Engineer: The target is a protein containing a light-independent protochlorophyllide reductase subunit B-like C-terminal domain, from unclassified Candidatus Omnitrophota. Its sequence, possibly a single domain, is: MDWEKSVEEKFKRLLEKVPVFLRGMAEEKVSRKAESLAGKEGRPQVTEKDMVDAFFAETPFGFHGPMKNDMKDLGIDYTKYGHVR

The starting design is a 93-residue minibinder: SDDDGEGDPPGDAAELRALKVQMAALLAKAEAVKADPEATQAQVPALSRTLASYVAKWDFFKPIVSLKSVKRAVERDARNVLLFIWEMNDKLN

The predicted pose of the binder on its target:
């Protein structure tokens, strides 16, 4: 499934914040979820909303704080997609 | 068979060996929680927070670790706890 180019770059940057020994597992889990979200709405392309929603859905609760900080550092405003600050 | 790196700073080596024990204990707790499904939902957030804390500590030491057996054990056990958390979250969703 296609990803918007800017979204794919942000996805890669967020994954770089994940420890290397977990990164492959995180990439697979989050990318599958993001593509599932786009596919459920019949959309041909993963958007920033899909990617952000997938990170929130698949990231274990205890990692949400660091994940939110990483998103802020990359200029990703997750609150515009309905996620709590 | 396991390599106990002797080149690490003494204080760091002790903390890394302690982290190995802590991560193994976390995996054992996750396995015990899996055996008691009714307790599982209440404990998943705590397991998740503890895993995040141990991963952050591990990641802090990773650039200087020469303890190959500790590294393999910590990373293996951390991956298995994460897989458990995802398994439980999938059943809850």
């Amino acid at each position: 499934m296609d990803w918007e180019k800017s979204v794919e770059e942000k996805f890669k940057r967020l994954l770089e914040k994940v420890p290397v020994f977990l990164r492959g597992m995180a990439e697979e889990k989050v990318s599958r979820k993001a593509e599932s979200l786009a596919g459920k709405e019949g959309r041909p392309q993963v958007t920033e909303k899909d990617m952000v929603d997938a990170f929130f859905a698949e990231t274990p609760f205890g990692f949400h704080g660091p994940m939110k900080n990483d998103m802020k550092d990359l200029g990703i405003d997750y609150t515009k997609y309905g996620h709590v600050r | 068979s396991d390599d106990d790196g002797e080149g690490d700073p003494p204080g760091d080596a002790a903390e890394l060996r302690a982290l190995k024990v802590q991560m193994a204990a976390l995996l054992a707790k996750a396995e015990a929680v899996k055996a008691d499904p009714e307790a599982t939902q209440a404990q998943v957030p705590a397991l998740s927070r503890t895993l995040a804390s141990y991963v952050a500590k591990w990641d802090f030491f990773k650039p200087i670790v020469s303890l190959k057996s500790v590294k393999r054990a910590v990373e293996r056990d951390a991956r298995n706890v994460l897989l458990f958390i995802w398994e439980m979250n999938d059943k809850l969703n």

How does it sit?

Analyst: Every structure and binding change here is a computed prediction, unconfirmed by measurement. The binder's second helix lays S48, L51, A52 and V55 across target P60, G62, F63 and L22. Binder W58, E75 and A78 gather around target F21. Along the third helix, R79, L82, L83 and W86 cover target M25, and D90 forms a salt bridge with target K29.

Engineer: Suppose someone swaps S48→I and V55→L into the binder. Is that an upgrade?

Analyst: No, a large predicted downgrade, so the start remains the incumbent, our best design so far. Binder S48 rests on target P60 and hydrogen-bonds to the G62 backbone, while V55 touches target L22 and F63. The variant cannot be placed reliably. Isoleucine lacks a hydroxyl and both substitutions add bulk, so either could spoil the fit.

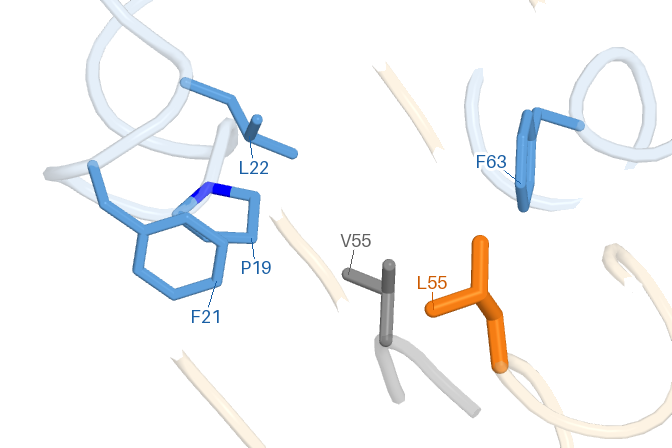
Binder V55→L near target P19, F21, L22 and F63, with the old side chain gray, the new one orange and target residues blue. In every panel, a dashed line is a polar contact in that particular model; the text goes by what most predictions agree on, which may be fewer bonds.

Engineer: Does the design with binder D59→E and F61→L weaken or strengthen the association?

Analyst: It strengthens it in the prediction and becomes the incumbent. Binder D59 only grazes target P19, whereas the longer glutamate rests against it. Binder position 61 has no lasting contact either way, and V55 loses touch with target L22. The extra reach is a plausible cause, though the two substitutions are not separated.

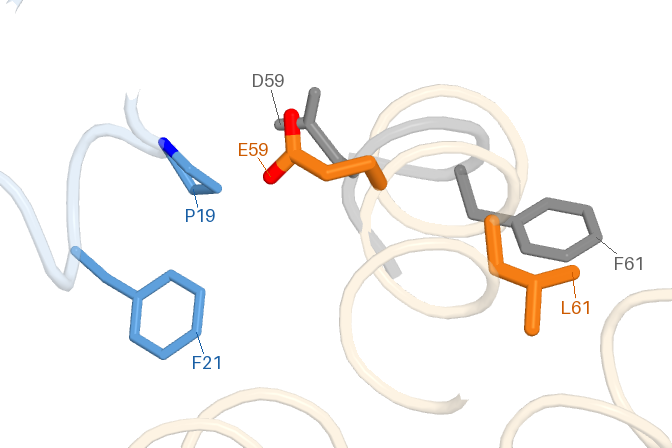
Binder D59→E and F61→L, with target P19 and F21.

Engineer: What do R79→Y and W86→R do to binding?

Analyst: They sharply weaken predicted binding. Binder R79 lies against target F21 and M25, while W86 covers target M25 and K29 and hydrogen-bonds to the E58 backbone. No dependable arrangement emerges for the variant. Replacing a broad ring with a positive charge beside target K29 may hurt, but the tyrosine could contribute too.

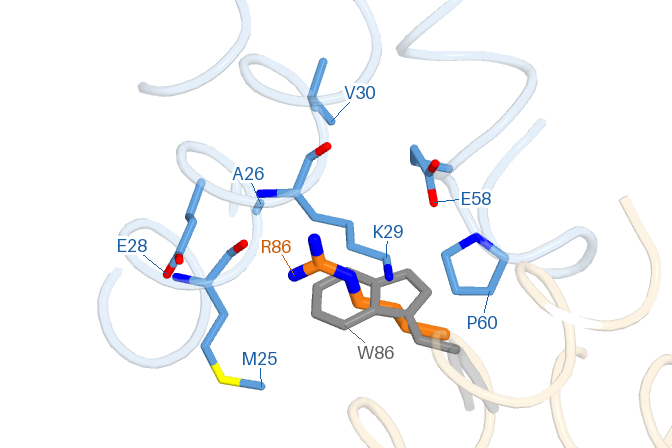
Binder W86→R, overlaid on the earlier design's pose, with target M25, A26, E28, K29, V30, E58 and P60.

Engineer: True or false: A52→M with W86→S would outperform the incumbent.

Analyst: False, it is expected to underperform badly, and its placement is uncertain. Binder A52 sits against target G62 and F63, where methionine may not have room. Serine is probably too short to span target M25 and K29 as the tryptophan does.

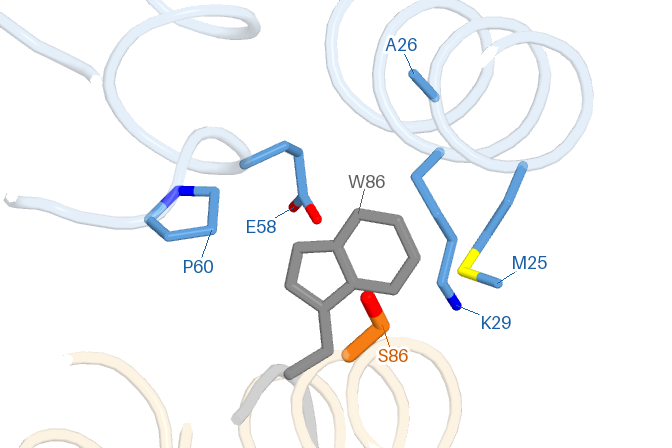
Binder W86→S, with target M25, A26, K29, E58 and P60.

Engineer: Tell me plainly whether S48→T with L82→V helps or harms.

Analyst: It harms predicted binding greatly. Binder S48 and L82 both touch target P60, and L82 also reaches target M25. The new contacts cannot be trusted. These substitutions look mild, but both introduce branching next to the backbone, which helices tend to dislike, and valine shortens the reach.

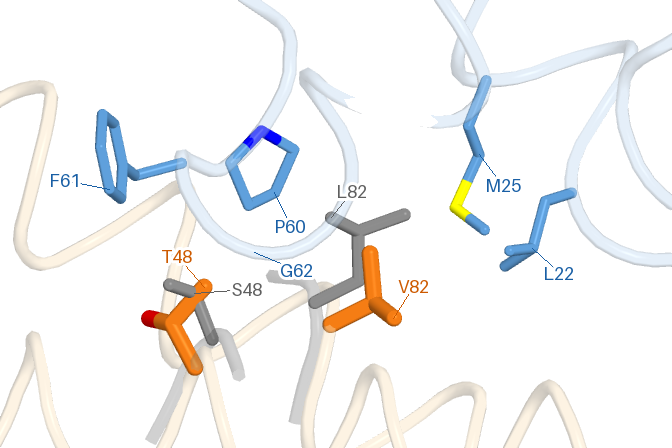
Binder S48→T and L82→V, with target L22, M25, P60, F61 and G62.

Engineer: Would swapping in E75→D and W86→Y be an upgrade?

Analyst: No, a steep computed downgrade, with no convincing bound arrangement. Aspartate offers less chain than binder E75 to lay against target F21. Tyrosine keeps position 86 aromatic but may not reproduce tryptophan's coverage or its hydrogen bond to the target E58 backbone. Either loss could be responsible.

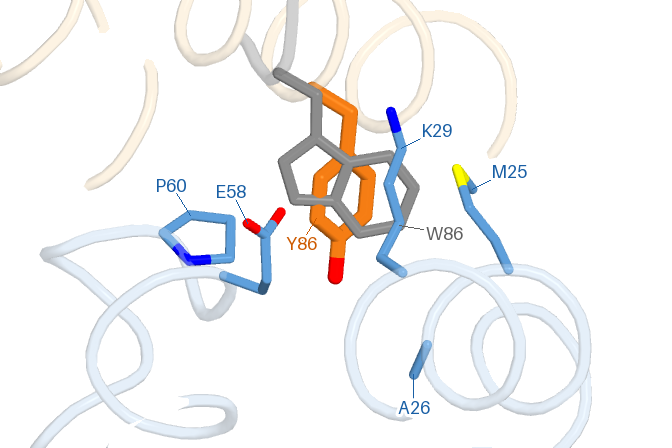
Binder W86→Y, with target M25, A26, K29, E58 and P60.

Engineer: Does R49→I with F84→L weaken or strengthen the association?

Analyst: It strengthens the modelled association, and both substitutions join the incumbent. Binder R49 touches target F61 and G62, and isoleucine keeps the contact with F61. A compact hydrocarbon may suit that ring better than a flexible, charged chain. Binder position 84 makes no consistent contact before or after, though an indirect effect is possible.

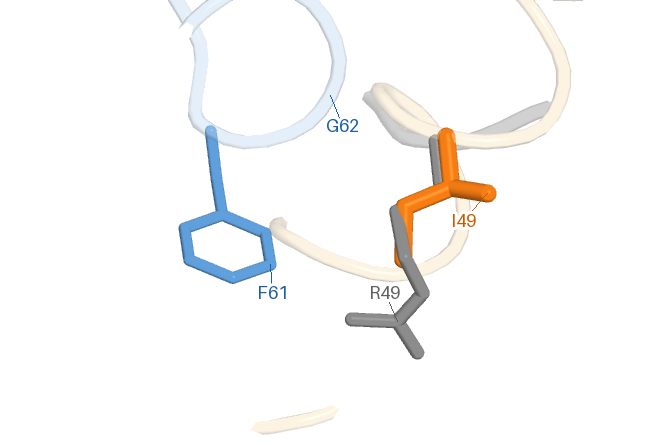
Binder R49→I, with target F61 and G62.

Engineer: What happens to binding with W58→M and E75→Y?

Analyst: Nothing notable; predicted binding holds steady and the incumbent stays. Binder position 58 lets go of target F21, while tyrosine at 75 maintains contact with it. Binder V55 gains that ring, R79 loses it, and S48 loses a hydrogen bond to the target F61 backbone. Gains and losses may be cancelling.

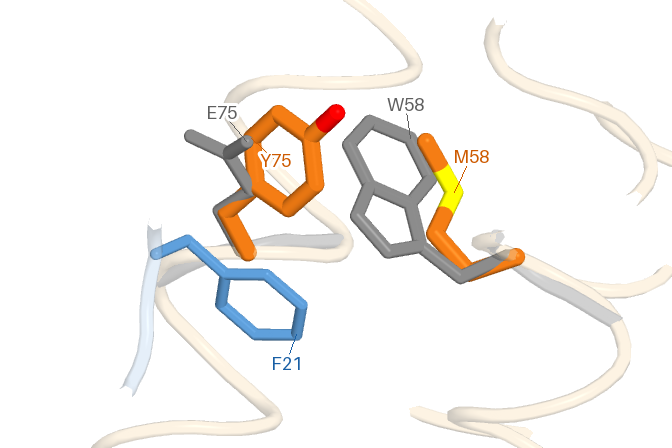
Binder E75→Y and W58→M, with target F21.

Engineer: True or false: E59→R would beat the incumbent.

Analyst: False, the two are predicted to tie, so glutamate stays. Arginine still rests on target P19 and adds a hydrogen bond to the target K17 backbone, with no evident benefit. Tolerance of a reversed charge suggests that reaching the proline matters more than charge here.

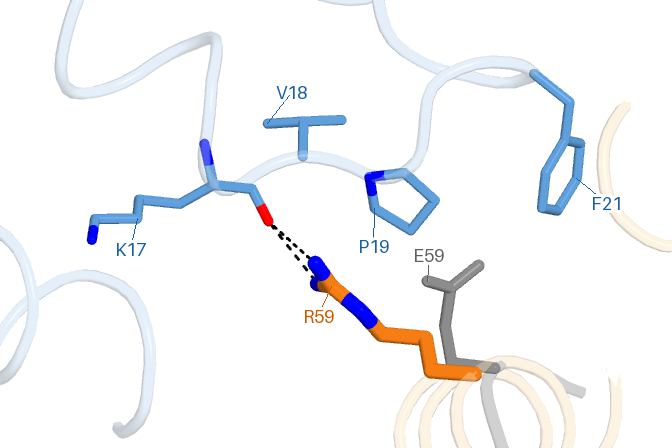
Binder E59→R, with target K17, V18, P19 and F21.

Engineer: Plainly, does A78→Q with R79→L help or harm?

Analyst: It harms computed binding severely. Binder position 78 still touches target F21, but 79 shifts from target F21 and M25 to L22 and M25. Binder L82 trades target M25 for L22, and S48 loses a hydrogen bond to the target F61 backbone. The larger glutamine may push the helix out of place, although leucine could share the blame.

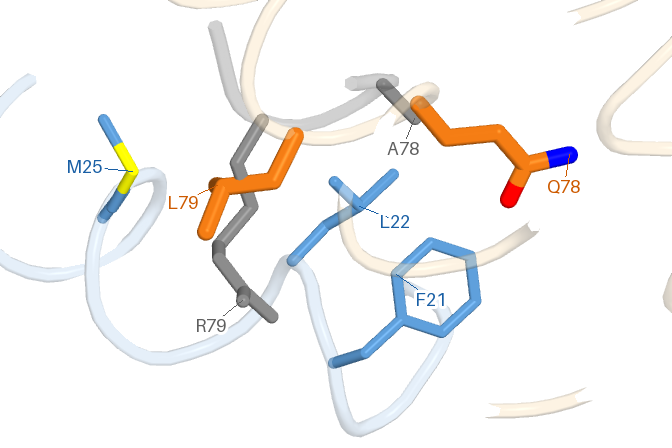
Binder R79→L and A78→Q, with target F21, L22 and M25.

Engineer: Suppose E59→I and E75→M go in. An upgrade?

Analyst: No, more of a wash in the prediction, and neither is kept. Isoleucine touches target P19 and methionine touches target F21, just as the glutamates do. These contacts seem to rely on side-chain carbons, which glutamate already supplies.

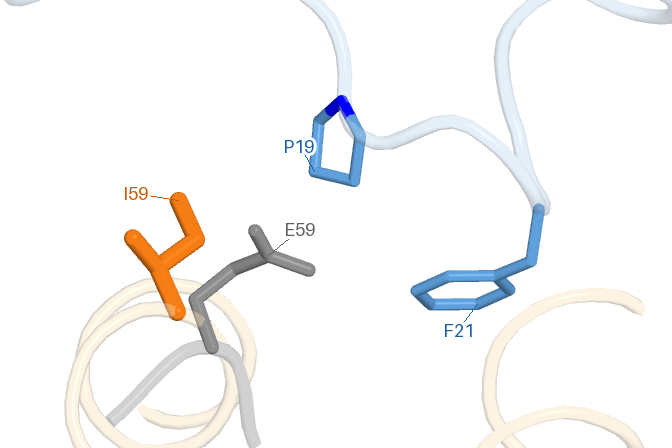
Binder E59→I, with target P19 and F21.

Engineer: Does the design with L51→I and E75→R weaken or strengthen the association?

Analyst: It weakens the predicted association drastically. Binder L51 meets target F63 and E75 meets target F21, but the variant has no reliable placement to compare. Isoleucine's earlier branch may fit poorly, or arginine may be unwelcome a helical turn from binder R79. The contacts do not settle it.

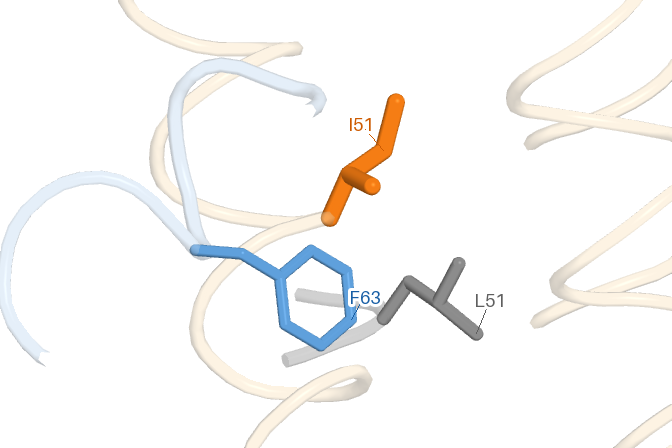
Binder L51→I, overlaid on the earlier design's pose, with target F63.

Engineer: What do R79→L and I85→V do to binding?

Analyst: They weaken it in the model. Leucine keeps target F21 and M25 and adds L22, while valine keeps target P60. Binder L82 also gains target L22, and W86 gains target A26, so the contacts alone do not explain the decline. Both designs carrying R79→L fall behind, which casts suspicion on it without isolating it.

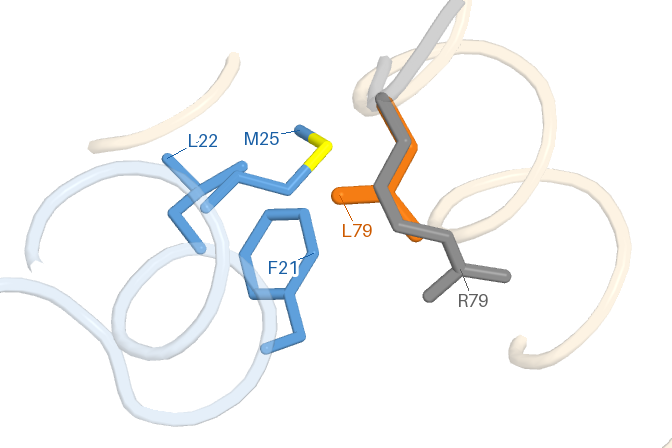
Binder R79→L, with target F21, L22 and M25.

Engineer: True or false: L51→F with L83→G would bind better than the incumbent.

Analyst: False, a tie is expected, and the incumbent stands. Phenylalanine preserves leucine's contact with target F63. Glycine gives up most of binder L83's contact with target M25, while W86 gains target A26. Position 51 apparently has room for a ring, and L83 may be dispensable, unless the two effects offset each other.

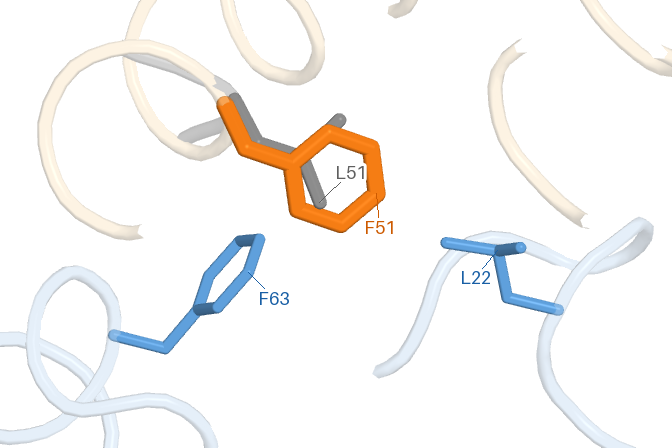
Binder L51→F, with target L22 and F63.

Engineer: Tell me whether P45→N helps or harms.

Analyst: It helps predicted binding and is carried into the incumbent. Both residues lie against target F61, so the contacts offer no explanation. Proline lacks a backbone amide hydrogen and constrains a helix, so replacing it may let the second helix settle better.

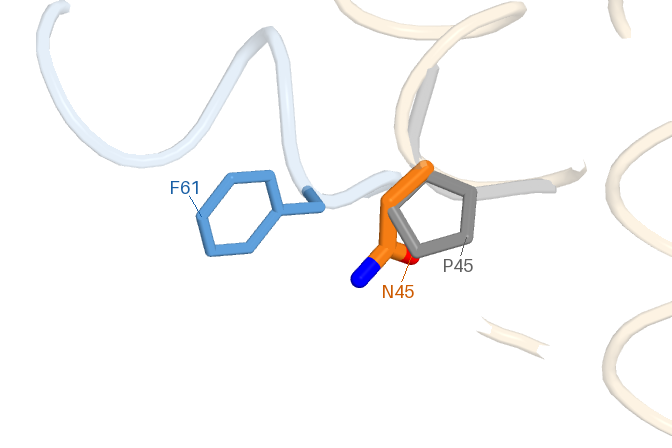
Binder P45→N, with target F61.

Engineer: Suppose someone swaps in S48→W. Is that an upgrade?

Analyst: No, a large modelled downgrade. Tryptophan keeps target P60 and reaches F63 but loses serine's hydrogen bond to the G62 backbone. Binder I49, L51 and A52 lose target F61, F63 and G62, respectively. Binder I49 moves onto target F63, and V55 gains target P19 and F21. The bulky ring seems to force the helix into a poorer position.

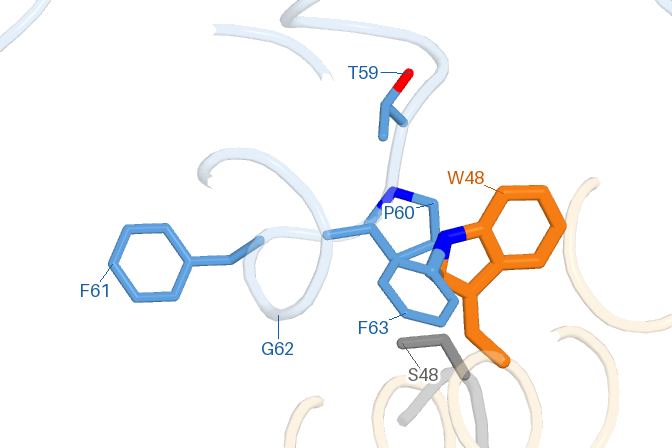
Binder S48→W, with target T59, P60, F61, G62 and F63.

Engineer: Which design ranks best overall?

Analyst: The one carrying P45→N, R49→I, D59→E, F61→L and F84→L. It is predicted to bind far better than the start, with a confidently modelled interface. Its sequence is: SDDDGEGDPPGDAAELRALKVQMAALLAKAEAVKADPEATQAQVNALSITLASYVAKWEFLKPIVSLKSVKRAVERDARNVLLLIWEMNDKLN

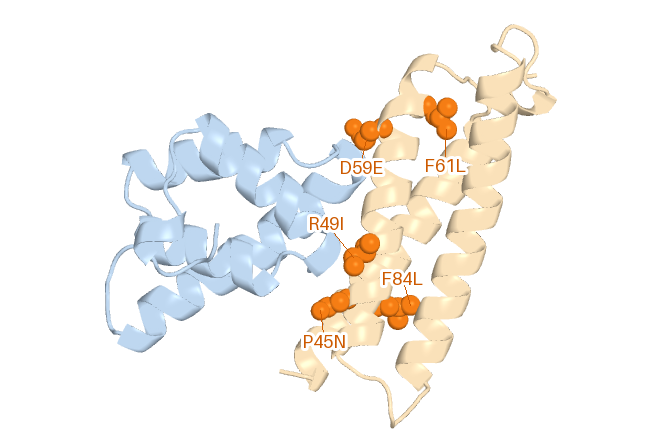
The whole final complex, with the target pale blue, the binder pale orange and side chains that differ from the start as orange spheres.

Engineer: So what does this target want from a binder?

Analyst: The predictions favor a close fit along target P60 to F63. That means a small hydrogen-bonding serine at binder 48, alanine at 52, isoleucine at 49, leucine or phenylalanine at 51, and asparagine over proline at 45. Around target M25, they favor keeping binder R79, L82 and W86, with the tryptophan also bonding to the target backbone. Binder 59 appears to need enough reach for target P19, whatever its charge, and 75 can meet target F21 with glutamate, methionine or tyrosine.

The clearest thing to avoid is bulk at binder 48. Designs that replace W86 or R79, enlarge A52 or A78, or shorten L82 also lose predicted binding, but those warnings come from paired substitutions, as does the preference for I49, so each is less certain.